# Shaping a nanobody against a bacterial HMA domain-containing protein

The target was an HMA domain-containing protein from bacteria.

Target sequence: MVKKVFLIKDMHCTACVMRVEGIEDDLPGIKHISASYQKQQMSVEYDENQVSEAQIISAVARLGYHVEMN

Starting nanobody: QVQLQESGGGLVQAGGSLRLSCAASGRTLDNYVVGWFRQAPGKEREFVATVIWRYGVTVYADFVKGRFTLSRDNAKNMVYLQMNSLKPEDTAVYYCGAADERSANFRSSEGYYWGQGTQVTVSS

Modelled complex:
């Protein structure tokens, strides 16, 4: 289990948050996901043996959002 | 399998710059994480910077601190590392690496295919 925070600076609304948090449905290794458009952040807790960092970033990018690390 | 060829290494004084290039062939990169790791003598290969090819998303190691910029040319299957403000601590063999997105963490060296490496030496 690891927990990581991702920056999503083009996430601006509640509907954006709902779409981003919905990646959990496509990635069963995610234990907990919480996004905030006020902070422009997504916090993800996941099983690193079931899902990769790259898969999480790709899932968000597929929705049309730009993801930054650090 | 993807094949990788690095170039652009050399000797440079501290504060100087180098641009590394990596040519990828053998496969499309759409499902790959591609980028740069480095290995100093007696140390493990460490993450520098990678890109998730399909989306162009880059990730940098903390020690980079804006000194290095990864870019890509999608049409040419090229990845570049512009290294500025080089320090003696950056001395290492730099490897271009590629891993399938589904099986590799982009911060880990496991699951990557590697080029031969290019030596970067930064003198004080």
């Amino acid at each position: 289990m690891v927990k990581k925070v991702f920056l999503i600076k083009d996430m601006h609304c509640t509907a954006c948050v709902m779409r981003v948090e919905g990646i959990e449905d496509d990635l069963p290794g995610i234990k907990h996901i919480s996004a905030s458009y006020q902070k422009q952040q997504m916090s993800v807790e996941y099983d690193e043996n079931q899902v990769s960092e790259a898969q999480i970033i790709s899932a968000v990018a597929r929705l049309g959002y730009h993801v930054e690390m650090n | 399998q993807v094949q990788l060829q690095e170039s652009g290494g050399g000797l440079v004084q501290a504060g100087g710059s180098l641009r590394l290039s990596c040519a990828a062939s053998g496969r499309t990169l759409d499902n790959y994480v591609v980028g740069w790791f480095r290995q100093a003598p007696g140390k493990e290969r460490e993450f520098v910077a990678t890109v998730i090819w399909r989306y162009g998303v880059t990730v940098y190691a903390d020690f980079v601190k804006g000194r290095f910029t990864l870019s890509r040319d999608n049409a040419k299957n090229m990845v570049y590392l512009q290294m500025n403000s080089l320090k003696p601590e950056d001395t290492a063999v730099y490897y271009c690496g590629a891993a399938d997105e589904r099986s590799a963490n982009f911060r880990s060296s496991e699951g990557y295919y590697w080029g031969q490496g290019t030596q970067v030496t930064v003198s004080s």

All structures and effects on binding described here were computed, and none was measured in an experiment.

## The nanobody's CDR loops

The first design changed Tyr55 to Phe in CDR2 and Ala104 to Met in CDR3 (numbering runs sequentially along each chain). Neither original residue had a known partner, because the starting nanobody could not be placed reliably on the target. The design ranked lower than the start. Its position was also uncertain, so no contacts explained the result, and the starting nanobody remained the parent, the design on which further mutations were made.

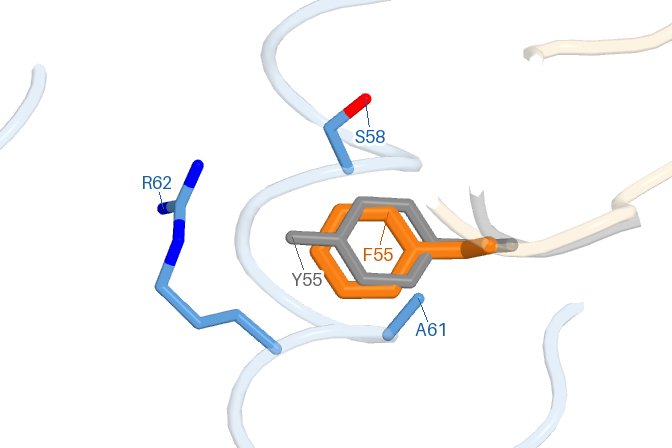
Tyr55 to Phe near target Ser58, Ala61 and Arg62, with the old side chain in gray, the new one in orange and the target's residues in blue. Only one of the repeated predictions is pictured each time, with dashes for its possible hydrogen bonds; the text follows the consensus of the predictions, so the two can differ.

Next came Val33 to Tyr in CDR1 and Arg107 to Met in CDR3, again at positions with no established contacts. This design came out ahead in the prediction and became the parent. It had a defined pose: Tyr33 hydrogen-bonded to target Glu53 and rested against Glu53 and Ala54 on a helix, while Met107 lay against target Met69 near the end of the chain. Tyrosine offers reach and a hydroxyl that valine lacks, and methionine is a more natural neighbor for another methionine than charged arginine is. Either mutation, or both, could have supplied the gain.

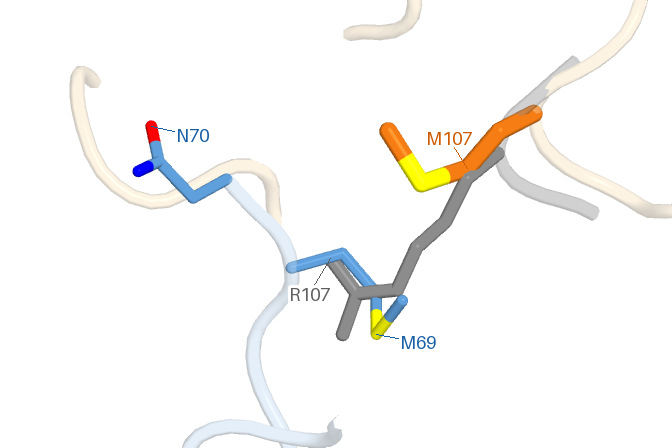
Arg107 to Met beside target Met69 and Asn70, with the old binder laid onto the new pose.

## The target's helix and Lys4

Val57 to Ile was paired with Asn105 to Asp. In the parent, Val57 touched Ser58 and Ala61 on the target's helix, and Asn105 hydrogen-bonded to target Lys4. The pair was expected to reduce affinity greatly, and the nanobody no longer had a dependable placement. Isoleucine's extra carbon may have crowded the helix. Aspartate would ordinarily suit a neighboring lysine, so that contact offered no simple explanation.

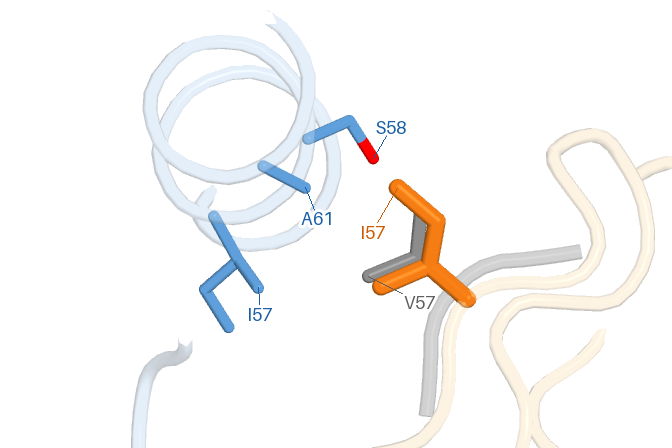
Val57 to Ile, overlaid on the parent's pose, with target Ile57, Ser58 and Ala61.

Another design combined Ile52 to Phe with Phe106 to Asn. Ile52 had sat against target Ala54 and Ile57. Phe106 had touched target Glu53, Ile57 and Met69, and its backbone had hydrogen-bonded to Glu53. The design ranked far lower, with no clear binding mode. A rigid ring may have been too bulky at 52, while small, polar asparagine probably took away nonpolar surface at 106.

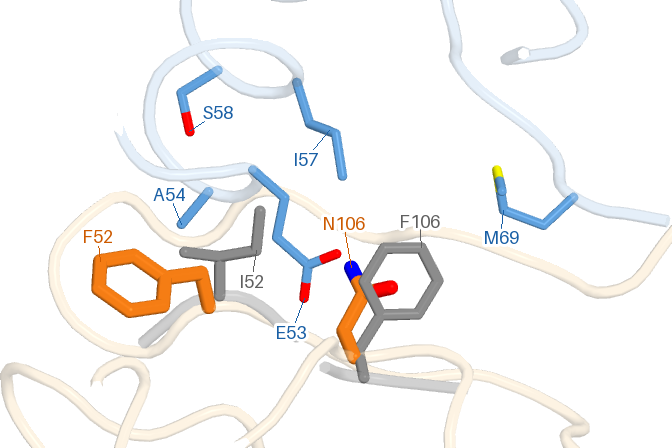
Phe106 to Asn and Ile52 to Phe on the parent's pose, among target Glu53, Ala54, Ile57 and Met69.

Within CDR3, Glu101 to Thr and Asn105 to Lys altered the residues that met target Ala54 and Lys4, respectively. The prediction put this design far behind the parent and left its pose unresolved. Lysine at 105 would have replaced a hydrogen-bond acceptor with a positive charge beside the target's own lysine, a plausible penalty. The shorter threonine may also have fallen short of the helix.

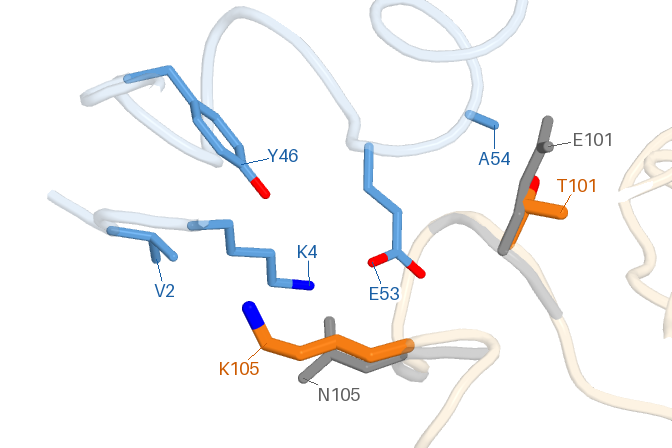
Asn105 to Lys and Glu101 to Thr on the parent's pose, near target Lys4, Glu53 and Ala54.

Tyr33 to Met and Phe106 to Trp both changed neighbors of target Glu53, which was hydrogen-bonded by the side chain of the former and the backbone of the latter. A large loss of affinity was predicted, and no trustworthy contacts remained. Methionine could not have reproduced the hydroxyl's hydrogen bond, and tryptophan may have overfilled the space between the target's helix and Met69.

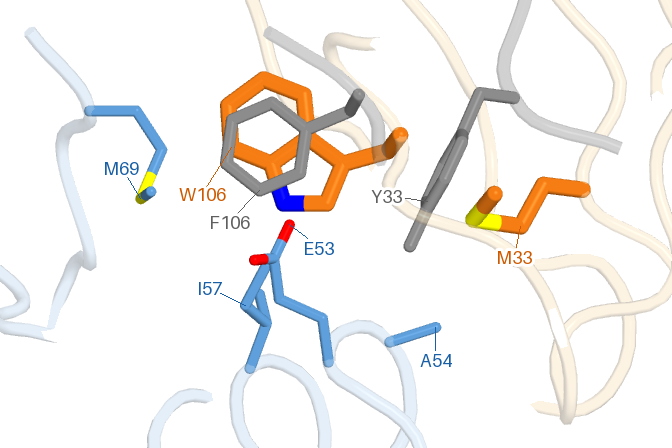
Phe106 to Trp and Tyr33 to Met with target Glu53, Ala54, Ile57 and Met69.

In CDR2, Ile52 to Tyr was tried with Val59 to Ile. Both original residues leaned on target Ile57, with Ile52 also reaching target Ala54 and Val59 reaching target Val67. This design ranked far below the parent and could not be positioned with confidence. Both mutations added volume around the same target side chain, which suggested crowding, although neither could be blamed alone.

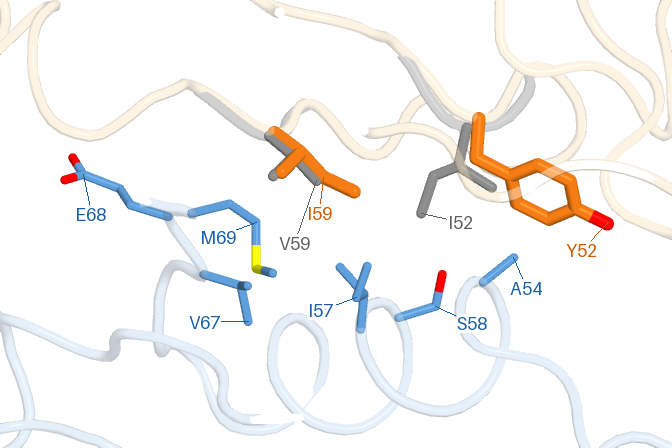
Val59 to Ile and Ile52 to Tyr on the parent's pose, facing target Ala54, Ile57, Val67 and Met69.

## Around target Glu53, Ala54 and Ser58

The next design carried Phe106 to Ile and Gly111 to Asn. The phenylalanine lay among target Glu53, Ile57 and Met69, whereas the glycine had no lasting contact with the target. The design came out far ahead in the prediction, and both mutations were carried forward.

Ile106 kept the backbone hydrogen bond and the packing with target Glu53 but no longer reached Ile57 or Met69, and Asn111 found no regular partner. Elsewhere, the binder's Tyr33 left Glu53 and hydrogen-bonded to the backbone of target Ala54. The binder's Val59 moved from target Val67 to Met69, which framework Phe47 now touched as well. A smaller nonpolar residue at 106 may have let the whole nanobody settle differently, though an effect of Asn111 on the shape of CDR3 could not be excluded.

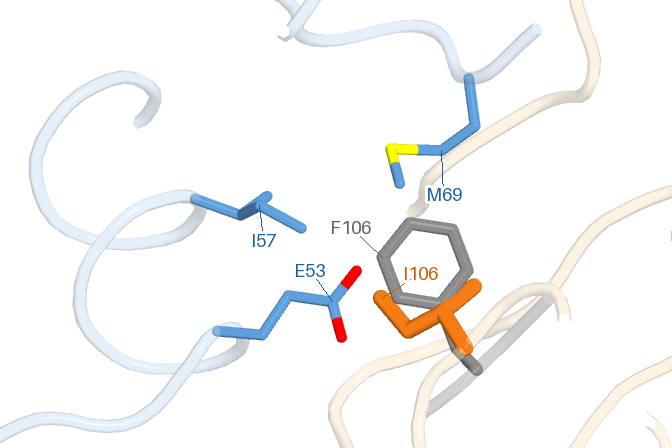
Phe106 to Ile with target Glu53, Ile57 and Met69.

On this new parent, Tyr33 to Trp was combined with Tyr55 to His. Tyr33 held the hydrogen bond to the backbone of target Ala54, and Tyr55 rested on target Ser58. The mutations were expected to reduce affinity sharply, and the modelled complex became uncertain. Tryptophan can donate a hydrogen bond, but from a different position on a larger ring, so it may have fitted poorly. Histidine would have offered the helix less surface than tyrosine.

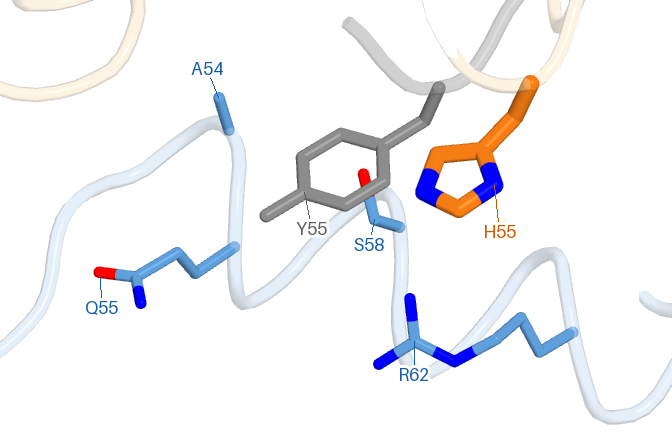
Tyr55 to His near target Ala54, Gln55, Ser58 and Arg62.

Ile52 to Met and Tyr55 to Leu followed, replacing side chains that lay along the target's helix, the first on Ala54 and Ile57 and the second on Ser58. The design ranked much lower and lacked a settled pose. Both replacements were nonpolar, so hydrophobicity alone did not appear sufficient. Methionine's flexibility or the loss of the flat tyrosine ring could have been responsible.

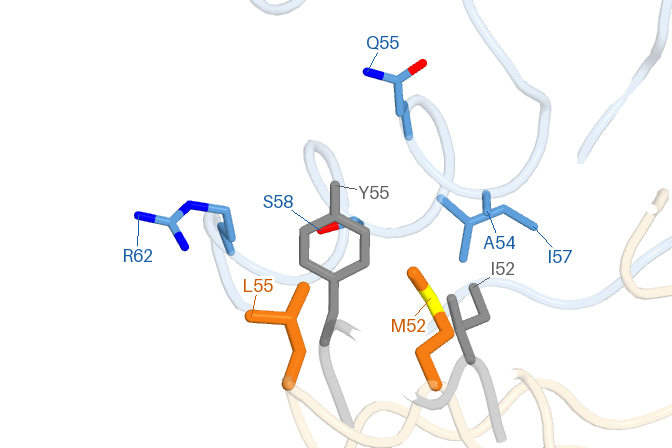
Ile52 to Met and Tyr55 to Leu alongside target Ala54, Ile57 and Ser58.

Ile52 to Leu was then paired with Ser109 to Thr. Ile52 touched target Ala54 and Ile57, while Ser109 in CDR3 had no persistent partner on the target. This design ranked higher and took over as the parent. Leu52 met the same helix residues, and Thr109 likewise made no consistent contact. The additions lay elsewhere: the binder's Tyr55 reached target Ala54, its Asn105 touched target Glu53, and its Ile106 met target Met69. Leucine is the same size as isoleucine but branches farther from the backbone, which may have allowed a closer fit. Thr109 might equally have helped by adjusting CDR3.

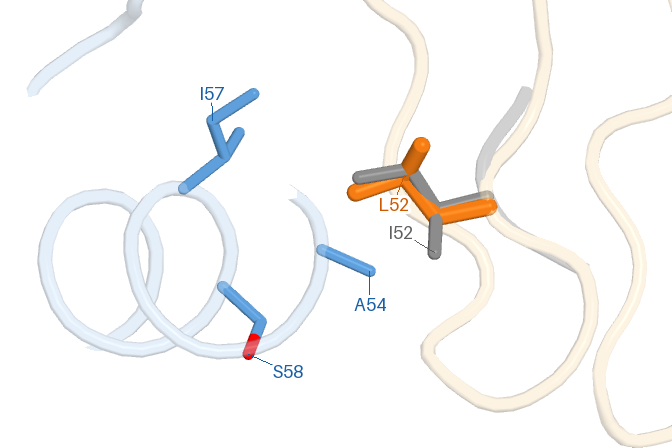
Ile52 to Leu against target Ala54, Ile57 and Ser58.

## The target's tail at Met69 and Asn70

Leu52 to Phe came with Met107 to Leu. In the parent, Leu52 covered target Ala54 and Ile57, and Met107 stretched along target Met69 and Asn70. The design fell far behind in the prediction, with no reliable interface to inspect. The result echoed the earlier designs with a ring at 52, but the shorter, branched leucine may also have followed the target's tail less well than methionine.

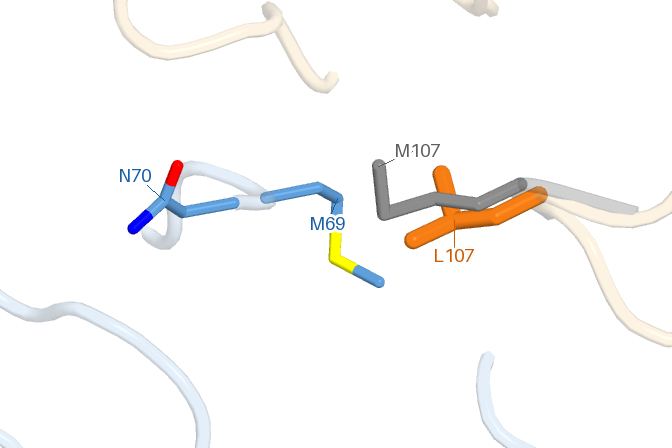
Met107 to Leu on the parent's pose, beside target Met69 and Asn70.

Ile106 to Phe restored an earlier residue, this time together with Met107 to His. Both parent residues touched target Met69, with Ile106 also engaging target Glu53 and Met107 target Asn70. Predicted affinity dropped steeply, and the nanobody's placement became unclear. This was consistent with isoleucine fitting better than phenylalanine at 106, although a polar histidine ring beside Met69 could have contributed.

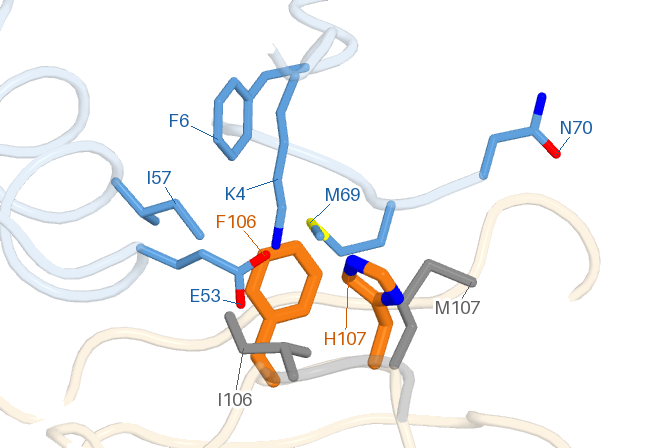
Ile106 to Phe and Met107 to His on the parent's pose, with target Glu53, Ile57, Met69 and Asn70.

Tyr33 to Val and Met107 to Leu changed separate parts of the interface: the hydrogen bond and packing at target Ala54, and the contact with target Met69 and Asn70. The design ranked far lower, and no convincing pose emerged. Valine had no hydroxyl to offer the target's backbone, making it a likely liability. Leucine at 107 had also appeared in another low-ranking design, however, so the effects could not be separated.

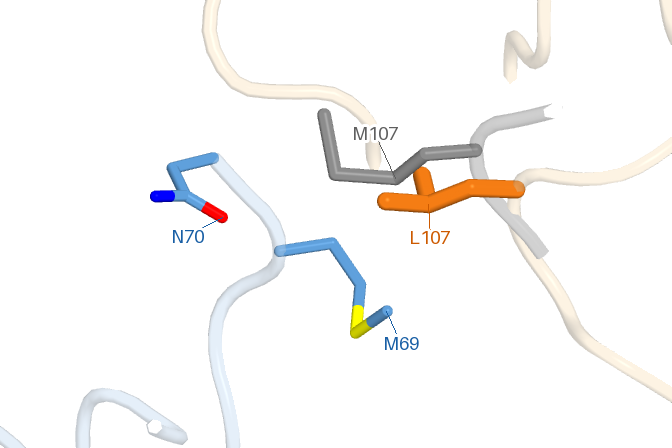
Met107 to Leu next to target Met69 and Asn70.

Ile106 to Phe was also combined with Met107 to Lys, replacing the pair that spanned target Glu53, Met69 and Asn70. This design came out far behind in the prediction, without a well-defined complex. Lysine is long and flexible like methionine, but it would have brought a charge to a largely nonpolar contact, as the starting arginine would have. The ring at 106 remained an equally possible cause.

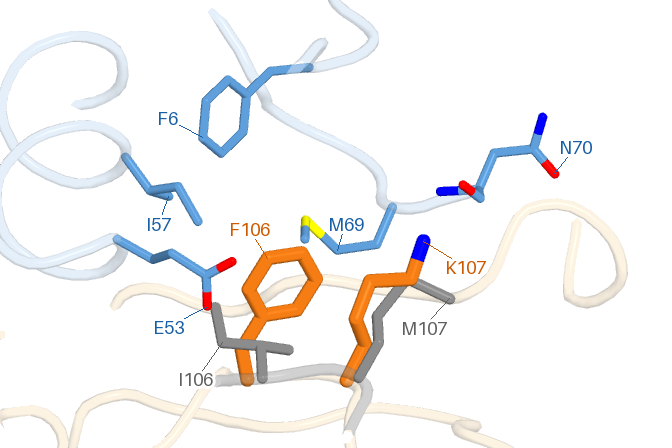
Ile106 to Phe and Met107 to Lys on the parent's pose, near target Glu53, Ile57, Met69 and Asn70.

## The helix face and its border with Met69

Glu101 to Met and Ile106 to Arg were made together. Glu101 had rested on target Ala54, and Ile106 had sat between target Glu53 and Met69. The design was expected to reduce affinity by a wide margin, and its contacts could not be assigned. Arginine might seem a good partner for Glu53, but the parent's hydrogen bond there came from the binder's backbone, and a long, charged side chain may have suited the space poorly. Losing the charge at 101 could also have mattered.

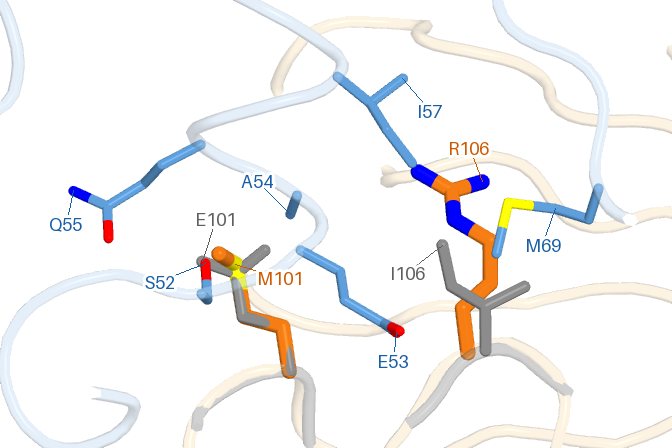
Ile106 to Arg and Glu101 to Met on the parent's pose, with target Glu53, Ala54, Ile57 and Met69.

Val59 to Phe and Ile106 to Leu altered residues that shared target Met69, with Val59 also touching target Ile57 and Ile106 target Glu53. The result ranked far below the parent and had no secure position on the target. Phenylalanine was plausibly too large for the valine's site, in keeping with the earlier design that enlarged position 59. Whether leucine alone would have been tolerated at 106 stayed unknown.

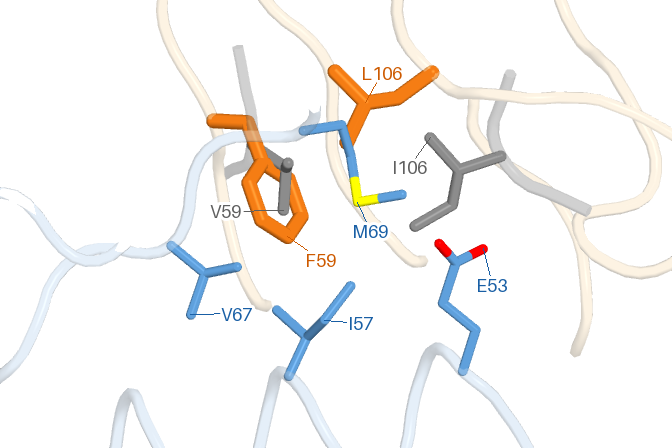
Val59 to Phe and Ile106 to Leu among target Glu53, Ile57, Val67 and Met69.

Tyr33 to Val was paired with Tyr55 to Gln. Both tyrosines lay against target Ala54, with Tyr33 hydrogen-bonding to its backbone and Tyr55 extending to target Ser58. The prediction placed this design far behind and gave it no firm binding mode. Removing both rings probably uncovered much of this stretch of helix, in addition to sacrificing the hydrogen bond.

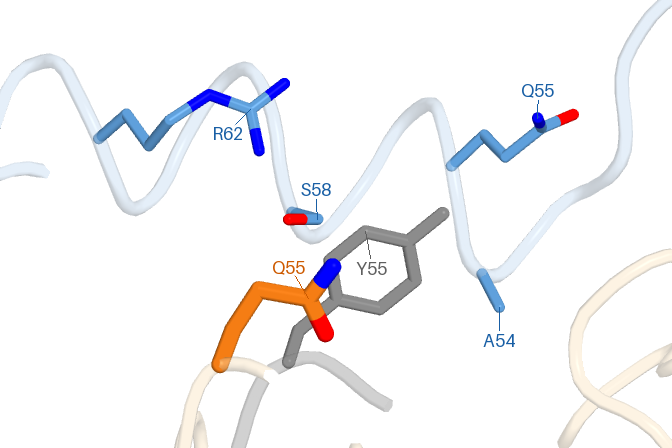
Tyr55 to Gln near target Ala54, Gln55, Ser58 and Arg62.

## The whole interface

The best design overall carried Val33 to Tyr, Ile52 to Leu, Phe106 to Ile, Arg107 to Met, Ser109 to Thr and Gly111 to Asn. It ranked far higher than the starting nanobody, and its interface was predicted with confidence.

Final nanobody: QVQLQESGGGLVQAGGSLRLSCAASGRTLDNYYVGWFRQAPGKEREFVATVLWRYGVTVYADFVKGRFTLSRDNAKNMVYLQMNSLKPEDTAVYYCGAADERSANIMSTENYYWGQGTQVTVSS

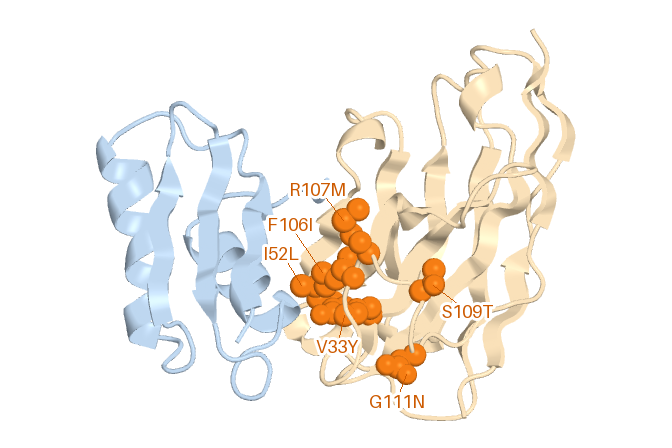
The whole final complex, with the target in pale blue, the binder in pale orange and the side chains that differ from the start as orange spheres.

The predictions favored a binder that covered both the target's helix, from Glu53 to Ala61, and its tail around Met69. On the helix, they favored tyrosine at binder position 33 to hydrogen-bond to the backbone of target Ala54, leucine at 52, tyrosine at 55, small valines at 57 and 59, and the original glutamate at 101. In CDR3, they also favored a neutral asparagine at 105 for target Lys4, a compact nonpolar isoleucine at 106 between target Glu53 and Met69, and a flexible, uncharged methionine at 107 along the tail.

The nanobody's framework also took part, though it was never mutated. Phe47 touched target Met69, Tyr60 and Asp62 formed backbone hydrogen bonds with that residue, and Asp62 made a salt bridge with target Lys9. Like charges remained close together at binder Asp62 and target Glu68, and at binder Lys65 and target Lys9.

The predictions disfavored designs with aromatic rings at 52 or 106, extra bulk at 57 or 59, charges at 105 to 107, or replacements for the tyrosines at 33 and 55. Because mutations always came in pairs, each of these preferences was an inference. Together they pointed toward closely fitted, mostly nonpolar side chains supported by well-placed hydrogen bonds.